# A nanobody against a DUF1699 family protein

The target is a DUF1699 family protein from Methanosarcinaceae.

Target sequence: MKIRVVSSRDEIPKIDPNENVIHFAFRPSNKDIFSLVKRCPNVEVIQIPSSYRSTLSKSIEMFLDMQNIKLIEGDVWGHR

Starting nanobody (both chains are numbered sequentially): EVQLVESGGGLVQAGGSLRLSCVASGITLSINILAWYRQPPGNERDWVATILILGTGYADSVKGRFTVSRDNAKNTLYLQMNSLEPEDTATYYCWDNRYKIWGQGTLVTVSS

Folding the sequences together gives this model.
Amino acid sequence: MKIRVVSSRDEIPKIDPNENVIHFAFRPSNKDIFSLVKRCPNVEVIQIPSSYRSTLSKSIEMFLDMQNIKLIEGDVWGHR
Amino acid sequence: EVQLVESGGGLVQAGGSLRLSCVASGITLSINILAWYRQPPGNERDWVATILILGTGYADSVKGRFTVSRDNAKNTLYLQMNSLEPEDTATYYCWDNRYKIWGQGTLVTVSS
Repeated sequence: MKIRVVSSRDEIPKIDPNENVIHFAFRPSNKDIFSLVKRCPNVEVIQIPSSYRSTLSKSIEMFLDMQNIKLIEGDVWGHR
Repeated sequence: EVQLVESGGGLVQAGGSLRLSCVASGITLSINILAWYRQPPGNERDWVATILILGTGYADSVKGRFTVSRDNAKNTLYLQMNSLEPEDTATYYCWDNRYKIWGQGTLVTVSS
């Protein structure tokens, strides 16, 4: 499984739209999540560092769940 | 049985227009992330457009010429393609991200 690491909001318009697994290496806003999903409409998994998990809104969590997009916590790829 | 079926492809002259349809059966499209992709002959599948409840997105190459829309009452996704160019020649596929399914595709050929 290949993970695309996104290090800034400015990368989102440049991501290969065929990416299935995305790791945010910055703290994403709700707008950043929607922009990512519009850019990569076949995304299956979004991973964020555990320290960012509590800052996501409940509405984003519900949106991703309704779309069967897995939201997971992962520290190995973008954290120290 | 869950299916997405594209239609509306065909032969068209450069500068012309086509409207593609993607009809779903066995599922409801209404709130899903939906997209159009295309596969030009001998090439990879390229993203064309996305529609979700909060907006739409387009590849730079089609922006201003193509419009994605959805009719929830007909359970149908549309792609309006205007000002067609020979480089738009491809098999067009619809995609539903919630159910992880592709349609079978509809061929669009744009002659010069």

All structures and outcomes described here are predictions from a structural model and have not been verified by experiment.

## 1. N32L/L54G

This pair of changes is predicted to be strongly deleterious. In the parent, here the starting nanobody, N32 of CDR1 only grazes target Q67, while L54 of CDR2 rests against target F34. The candidate has no reliable binding geometry. Glycine removes a hydrophobic contact and makes the loop more flexible, a plausible cost, but the leucine may share the blame.

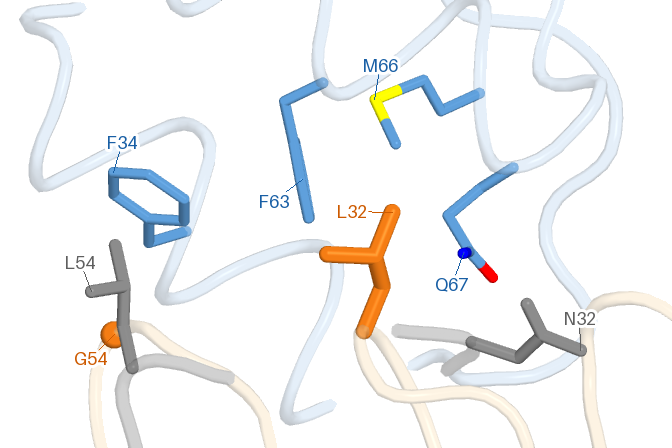
N32L/L54G near target F34, F63, M66 and Q67, with old side chains in gray, new ones in orange and target residues in blue. Here and below, any dashes link polar atoms that lie close in one sampled model; a bond that most other predictions lack is treated as absent in the text.

## 2. I33S

I33S brings a large predicted loss. The parent's I33, in CDR1, nestles among target V37, P41, F63 and Q67, and its backbone hydrogen-bonds to Q67. With serine, the model cannot place the nanobody with confidence. A small polar side chain probably leaves this mostly hydrophobic site underfilled.

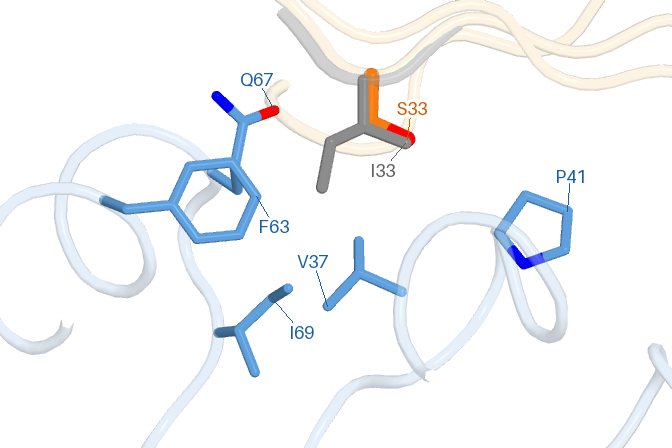
I33S with target V37, P41, F63, Q67 and I69.

## 3. I31T/N32D/A35L

Together, these CDR1 changes are predicted to be very harmful, and no dependable complex emerges. The parent's I31 binds target Q67 through its backbone, N32 brushes the same residue, and A35 lies against target P41. Leucine may be too bulky for the alanine's place, although its effect cannot be separated from the other two.

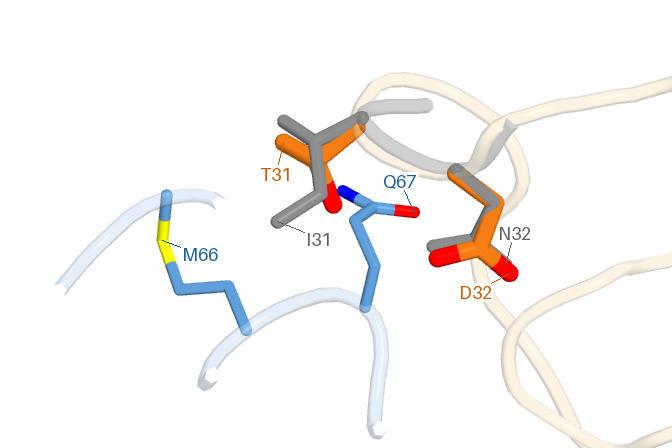
I31T/N32D, overlaid on the parent's pose, near target M66 and Q67.

## 4. L52T

L52T is predicted to be neutral and is not adopted. In CDR2, leucine contacts target F34, K38 and F63, whereas the shorter threonine keeps only a light touch on K38. The neighboring binder residue I53, however, now reaches target F63, which may make up for the lost hydrophobic contact.

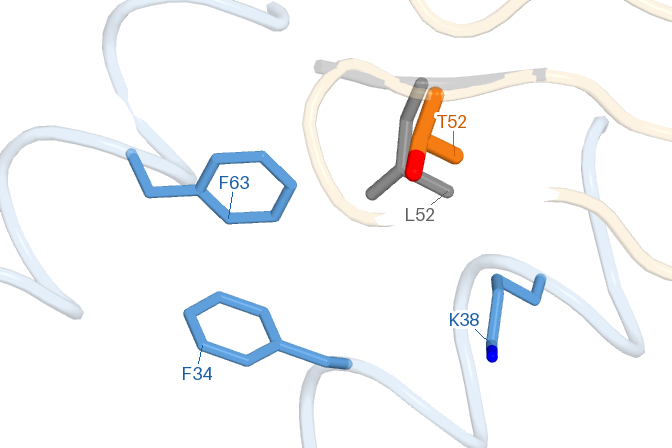
L52T with target F34, K38 and F63.

## 5. I31N/L54F

The combination is predicted to be beneficial and becomes the new parent. Binder position 31 keeps its backbone hydrogen bond to target Q67, an interaction that needs no particular side chain. At binder position 54, leucine reached only target F34, but phenylalanine meets both F34 and F63. An aromatic ring suits this pair of helical phenylalanines and is the likelier source of the gain, though neither change is tested alone.

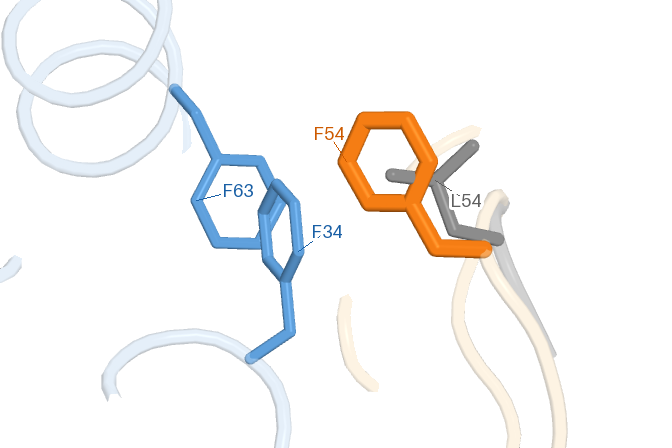
L54F with target F34 and F63.

## 6. R98K

This CDR3 change is predicted to be harmless, with no advantage, so the parent keeps arginine. Like arginine, lysine hydrogen-bonds to the backbone of target M66, lies along Q67 and bonds to N68 through its own backbone. Either long, basic side chain appears able to serve here.

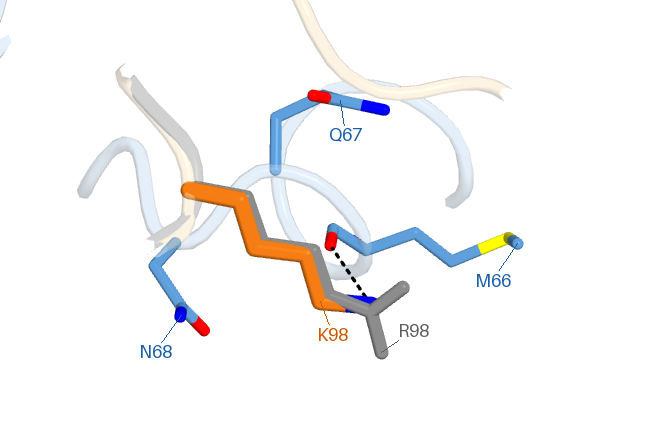
R98K with target M66, Q67 and N68.

## 7. T50W/N97M

A large loss is predicted for T50W/N97M, which yields no trustworthy pose. In the parent, T50 of CDR2 touches target K38 and P41 and hydrogen-bonds to the K38 backbone. N97 of CDR3 touches target P41 and N42 and bonds to the V43 backbone. Both changes put larger, less polar groups where compact side chains meet the target's main chain, and either could spoil the fit.

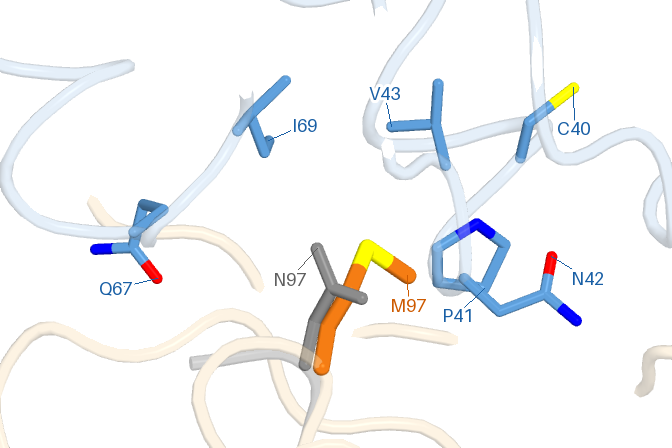
N97M, overlaid on the parent's pose, with target P41, N42, V43, Q67 and I69.

## 8. G57D

G57D is predicted to be harmful and is set aside. The CDR2 glycine hardly meets target K38, while aspartate makes firmer contact with it. An acid beside a lysine looks attractive, but two hydrogen bonds disappear elsewhere: from binder Y37 to the backbone of target P17, and from binder K100 to the backbone of target N68. The added side chain may shift the whole nanobody slightly.

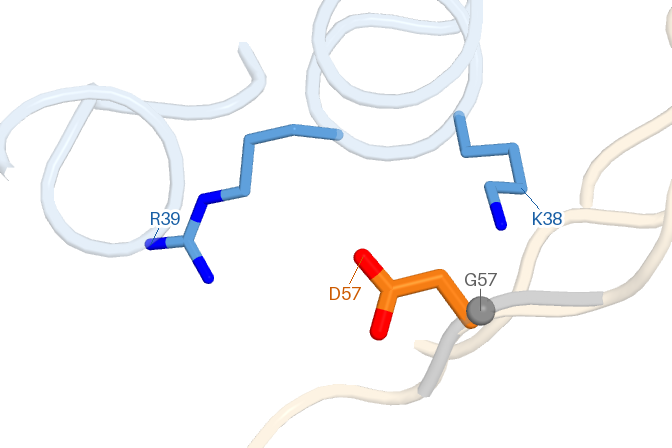
G57D with target K38 and R39.

## 9. N31H/L52K

The candidate is predicted to be severely deleterious, without a well-defined complex. The parent's N31 contributes a backbone bond to target Q67, and its L52 contacts target K38 and F63. Lysine would bring a positive charge next to another lysine and an aromatic ring, so repulsion or poor solvation is a reasonable guess. A cost from the histidine cannot be excluded.

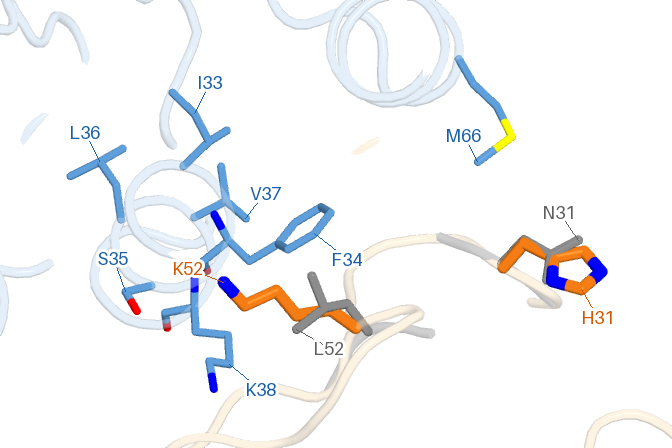
N31H/L52K, overlaid on the parent's pose, near target F34, V37, K38 and M66.

## 10. A35Y/T56P

These two changes give a large predicted loss and leave the nanobody's placement uncertain. Tyrosine would have to fit where the methyl group of binder A35 meets target P41. T56 only skims target K38, but proline there could reshape CDR2. Crowding, loop distortion or both may be responsible.

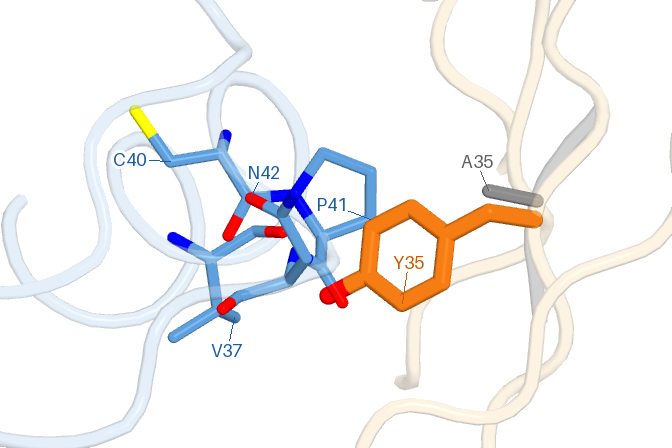
A35Y, overlaid on the parent's pose, with target V37, C40, P41 and N42.

## 11. N97D/K100V

N97D/K100V is predicted to be highly harmful, and the model settles on no convincing pose. In the parent's CDR3, N97 hydrogen-bonds to the backbone of target V43, and K100 to that of target N68. Aspartate retains asparagine's shape but lacks its donor group, and a valine side chain cannot hydrogen-bond at all. The pair may therefore remove two polar anchors at once.

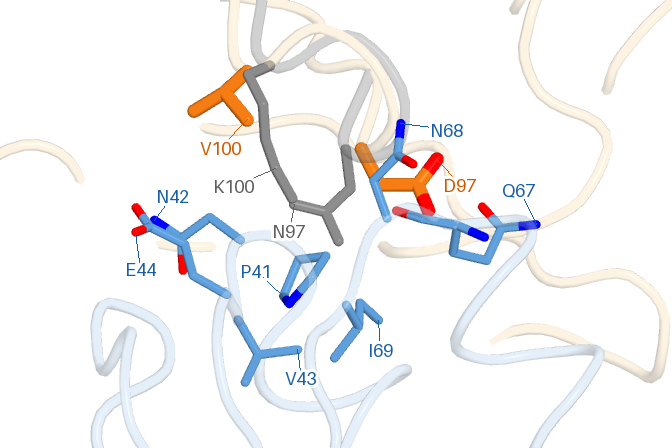
N97D/K100V, overlaid on the parent's pose, with target P41, N42, V43, E44 and N68.

## 12. F54L/N97D

The predicted loss is large, with no credible complex. F54L gives up the ring that spans target F34 and F63, but it restores a leucine that the starting design accommodated. Suspicion thus falls on N97D, shared with candidate 11, which puts a negative charge against the target's P41–V43 loop. Since aspartate is never tested alone, this remains an inference.

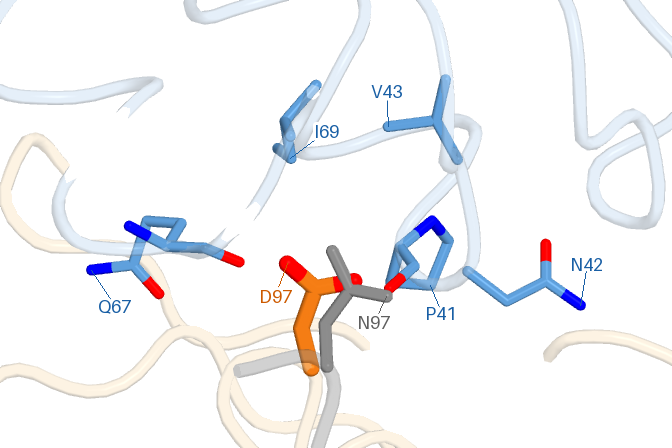
N97D, overlaid on the parent's pose, with target P41, N42, V43, Q67 and I69.

## 13. A35K

On its own, A35K is predicted to be strongly deleterious. The close contact between binder A35 and target P41 gives way to an unresolved binding mode. Candidates with leucine or tyrosine here also fared badly, albeit alongside other changes. The simplest reading of all three is that the target's proline leaves room for only a small side chain.

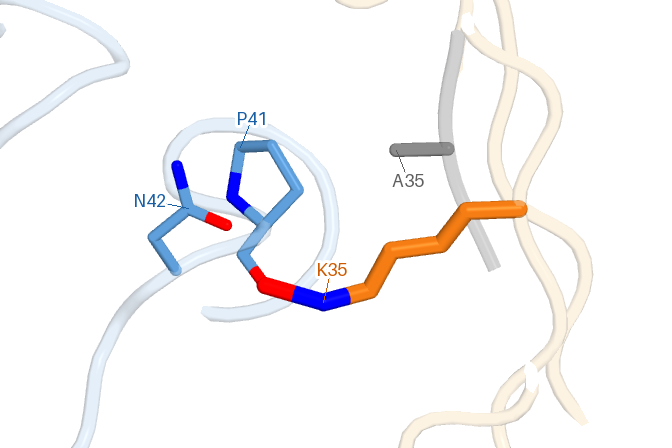
A35K with target P41 and N42.

## 14. I33V/N97Q/R98L

This triple change is a large predicted loss, although the complex remains defined. Binder V33 keeps all of isoleucine's partners. Q97 retains the bond to the target V43 backbone and the contact with N42, but trades P41 for I69, while binder W95 gains contact with target P41. L98 still touches target Q67, yet the hydrogen bonds to M66 and N68 are gone. Those missing bonds are the most visible cost, though the subtler changes at 33 and 97 may contribute.

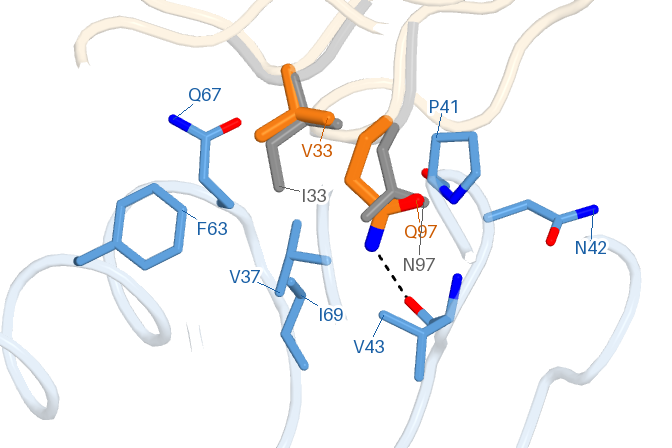
I33V/N97Q with target V37, P41, N42, V43, F63, Q67 and I69.

## 15. I33Q

Glutamine at binder position 33 is predicted to be very harmful, leaving no reliable pose. It has ample length to reach the site that isoleucine fills among target V37, P41, F63 and Q67, but would bury a polar amide there. Taken with the serine result, this suggests that the site needs hydrophobic character, and size alone is not enough.

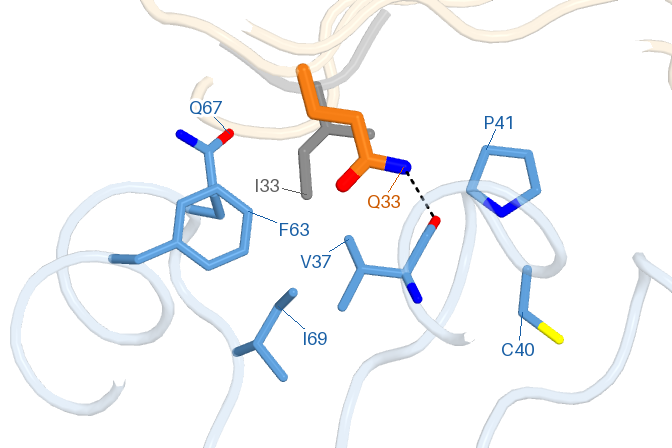
I33Q with target V37, P41, F63, Q67 and I69.

## 16. G57Q

G57Q is predicted to be markedly deleterious. Where glycine just grazes target K38, glutamine contacts K38 and R39 and hydrogen-bonds to the R39 backbone. Meanwhile, the framework loses its bonds from binder Y37 to target P17 and from binder R45 to target N18. Aspartate also cost the Y37 bond, so a side chain at 57, charged or neutral, seems to gain local contact by unseating the framework.

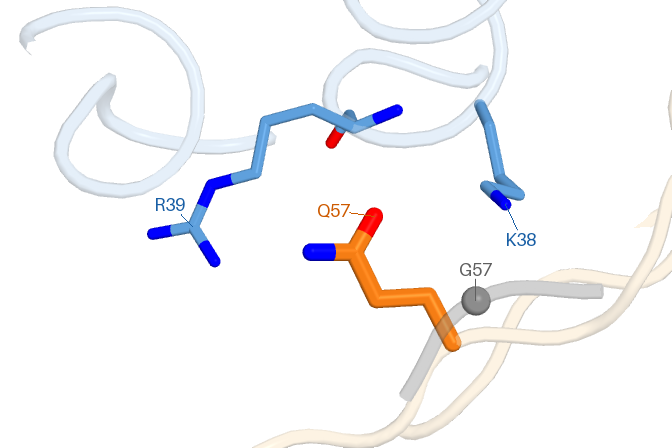
G57Q with target K38 and R39.

## 17. L52T/R98K/K100R

These changes are predicted to be helpful together, and all three pass into the new parent. Binder T52 makes only faint contact with target V37 and K38, and binder I53 again takes up target F63. K98 preserves the hydrogen bonds to target M66 and N68 and adds close contact with M66.

At binder position 100, lysine's bond to the target N68 backbone is replaced by arginine's bond to the N42 backbone and a contact with E44, whose negative charge suits a guanidinium group. L52T and R98K were each neutral alone, which points toward K100R, but the gain may depend on the combination.

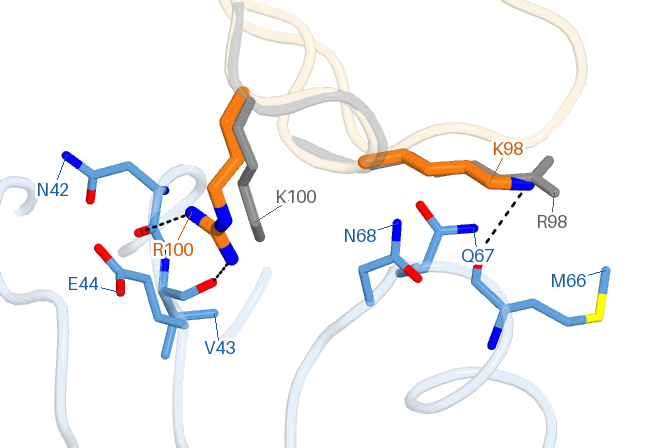
R98K/K100R with target N42, V43, E44, M66, Q67 and N68.

## 18. I33Q/T52V/R100K

A large loss is predicted, and the candidate cannot be placed dependably on the target. I33Q puts an amide among target V37, P41 and F63, and was severely harmful alone in candidate 15, so it may be explanation enough. Little can then be learned about T52V, which removes a hydroxyl near target K38, or R100K, which withdraws the arginine beside target E44.

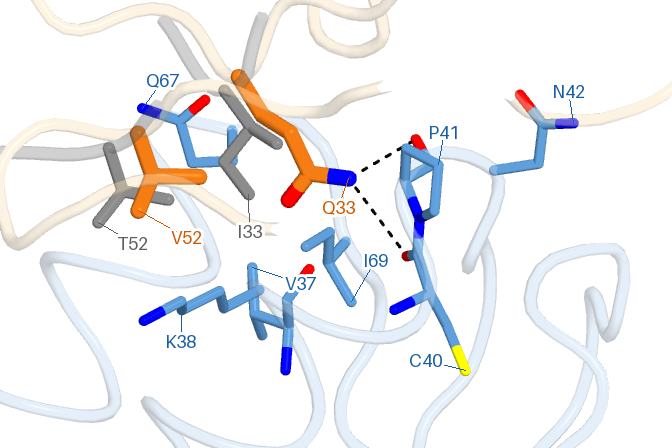
I33Q/T52V, overlaid on the parent's pose, with target V37, K38, P41, Q67 and I69.

## 19. Y99N

Y99N is predicted to be beneficial and is retained. Neither tyrosine nor asparagine at this CDR3 position touches the target consistently, so direct contacts do not explain the gain. An effect on the loop's shape between binder K98 and R100 is possible.

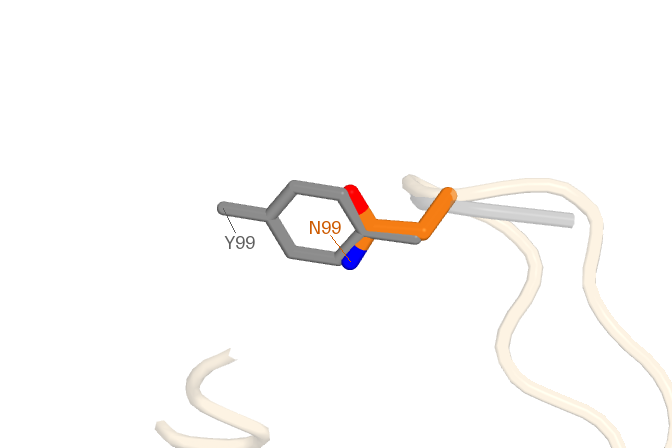
Y99N, with no target residue near enough to be drawn.

## The resulting design

Candidate 19 is the best overall. It carries I31N/L52T/L54F/R98K/Y99N/K100R and represents a large predicted gain over the start, with a confidently modelled interface. Its R100 still meets target E44, but now hydrogen-bonds to the backbone of N68 in place of N42.

Final sequence: EVQLVESGGGLVQAGGSLRLSCVASGITLSNNILAWYRQPPGNERDWVATITIFGTGYADSVKGRFTVSRDNAKNTLYLQMNSLEPEDTATYYCWDNKNRIWGQGTLVTVSS

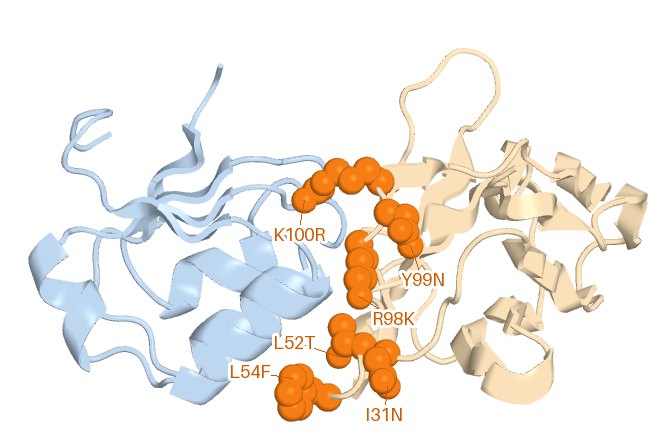
The final complex, with the target in pale blue, the binder in pale orange and side chains that differ from the start as orange spheres.

## What this target wants from a binder

The predictions favor a close, nonpolar fit around target P41 and the adjacent helices. Binder position 33 calls for a branched hydrophobic side chain, with isoleucine best supported, and position 35 for a small one such as alanine. In CDR2, F54 spans target F34 and F63, and position 52 can be threonine when I53 also covers F63.

Around this core, the modelled interface relies on hydrogen bonds to the target's main chain: binder T50 to K38, W95 to P41, N97 to V43 and K98 to M66. Long, basic side chains suit binder positions 98 and 100, with arginine at 100 reaching target E44, and asparagine is preferred to tyrosine at 99. The framework contributes too, with binder Y37, R45 and W47 together holding target P17, N18, R39 and P41.

The predictions argue against polar side chains at binder position 33, bulk at 35 and replacing the glycine at 57. Less certainly, because these changes came only in combination, they disfavor bulk at 50, lysine at 52, glycine at 54, and loss of the hydrogen-bond donors at 97, 98 and 100.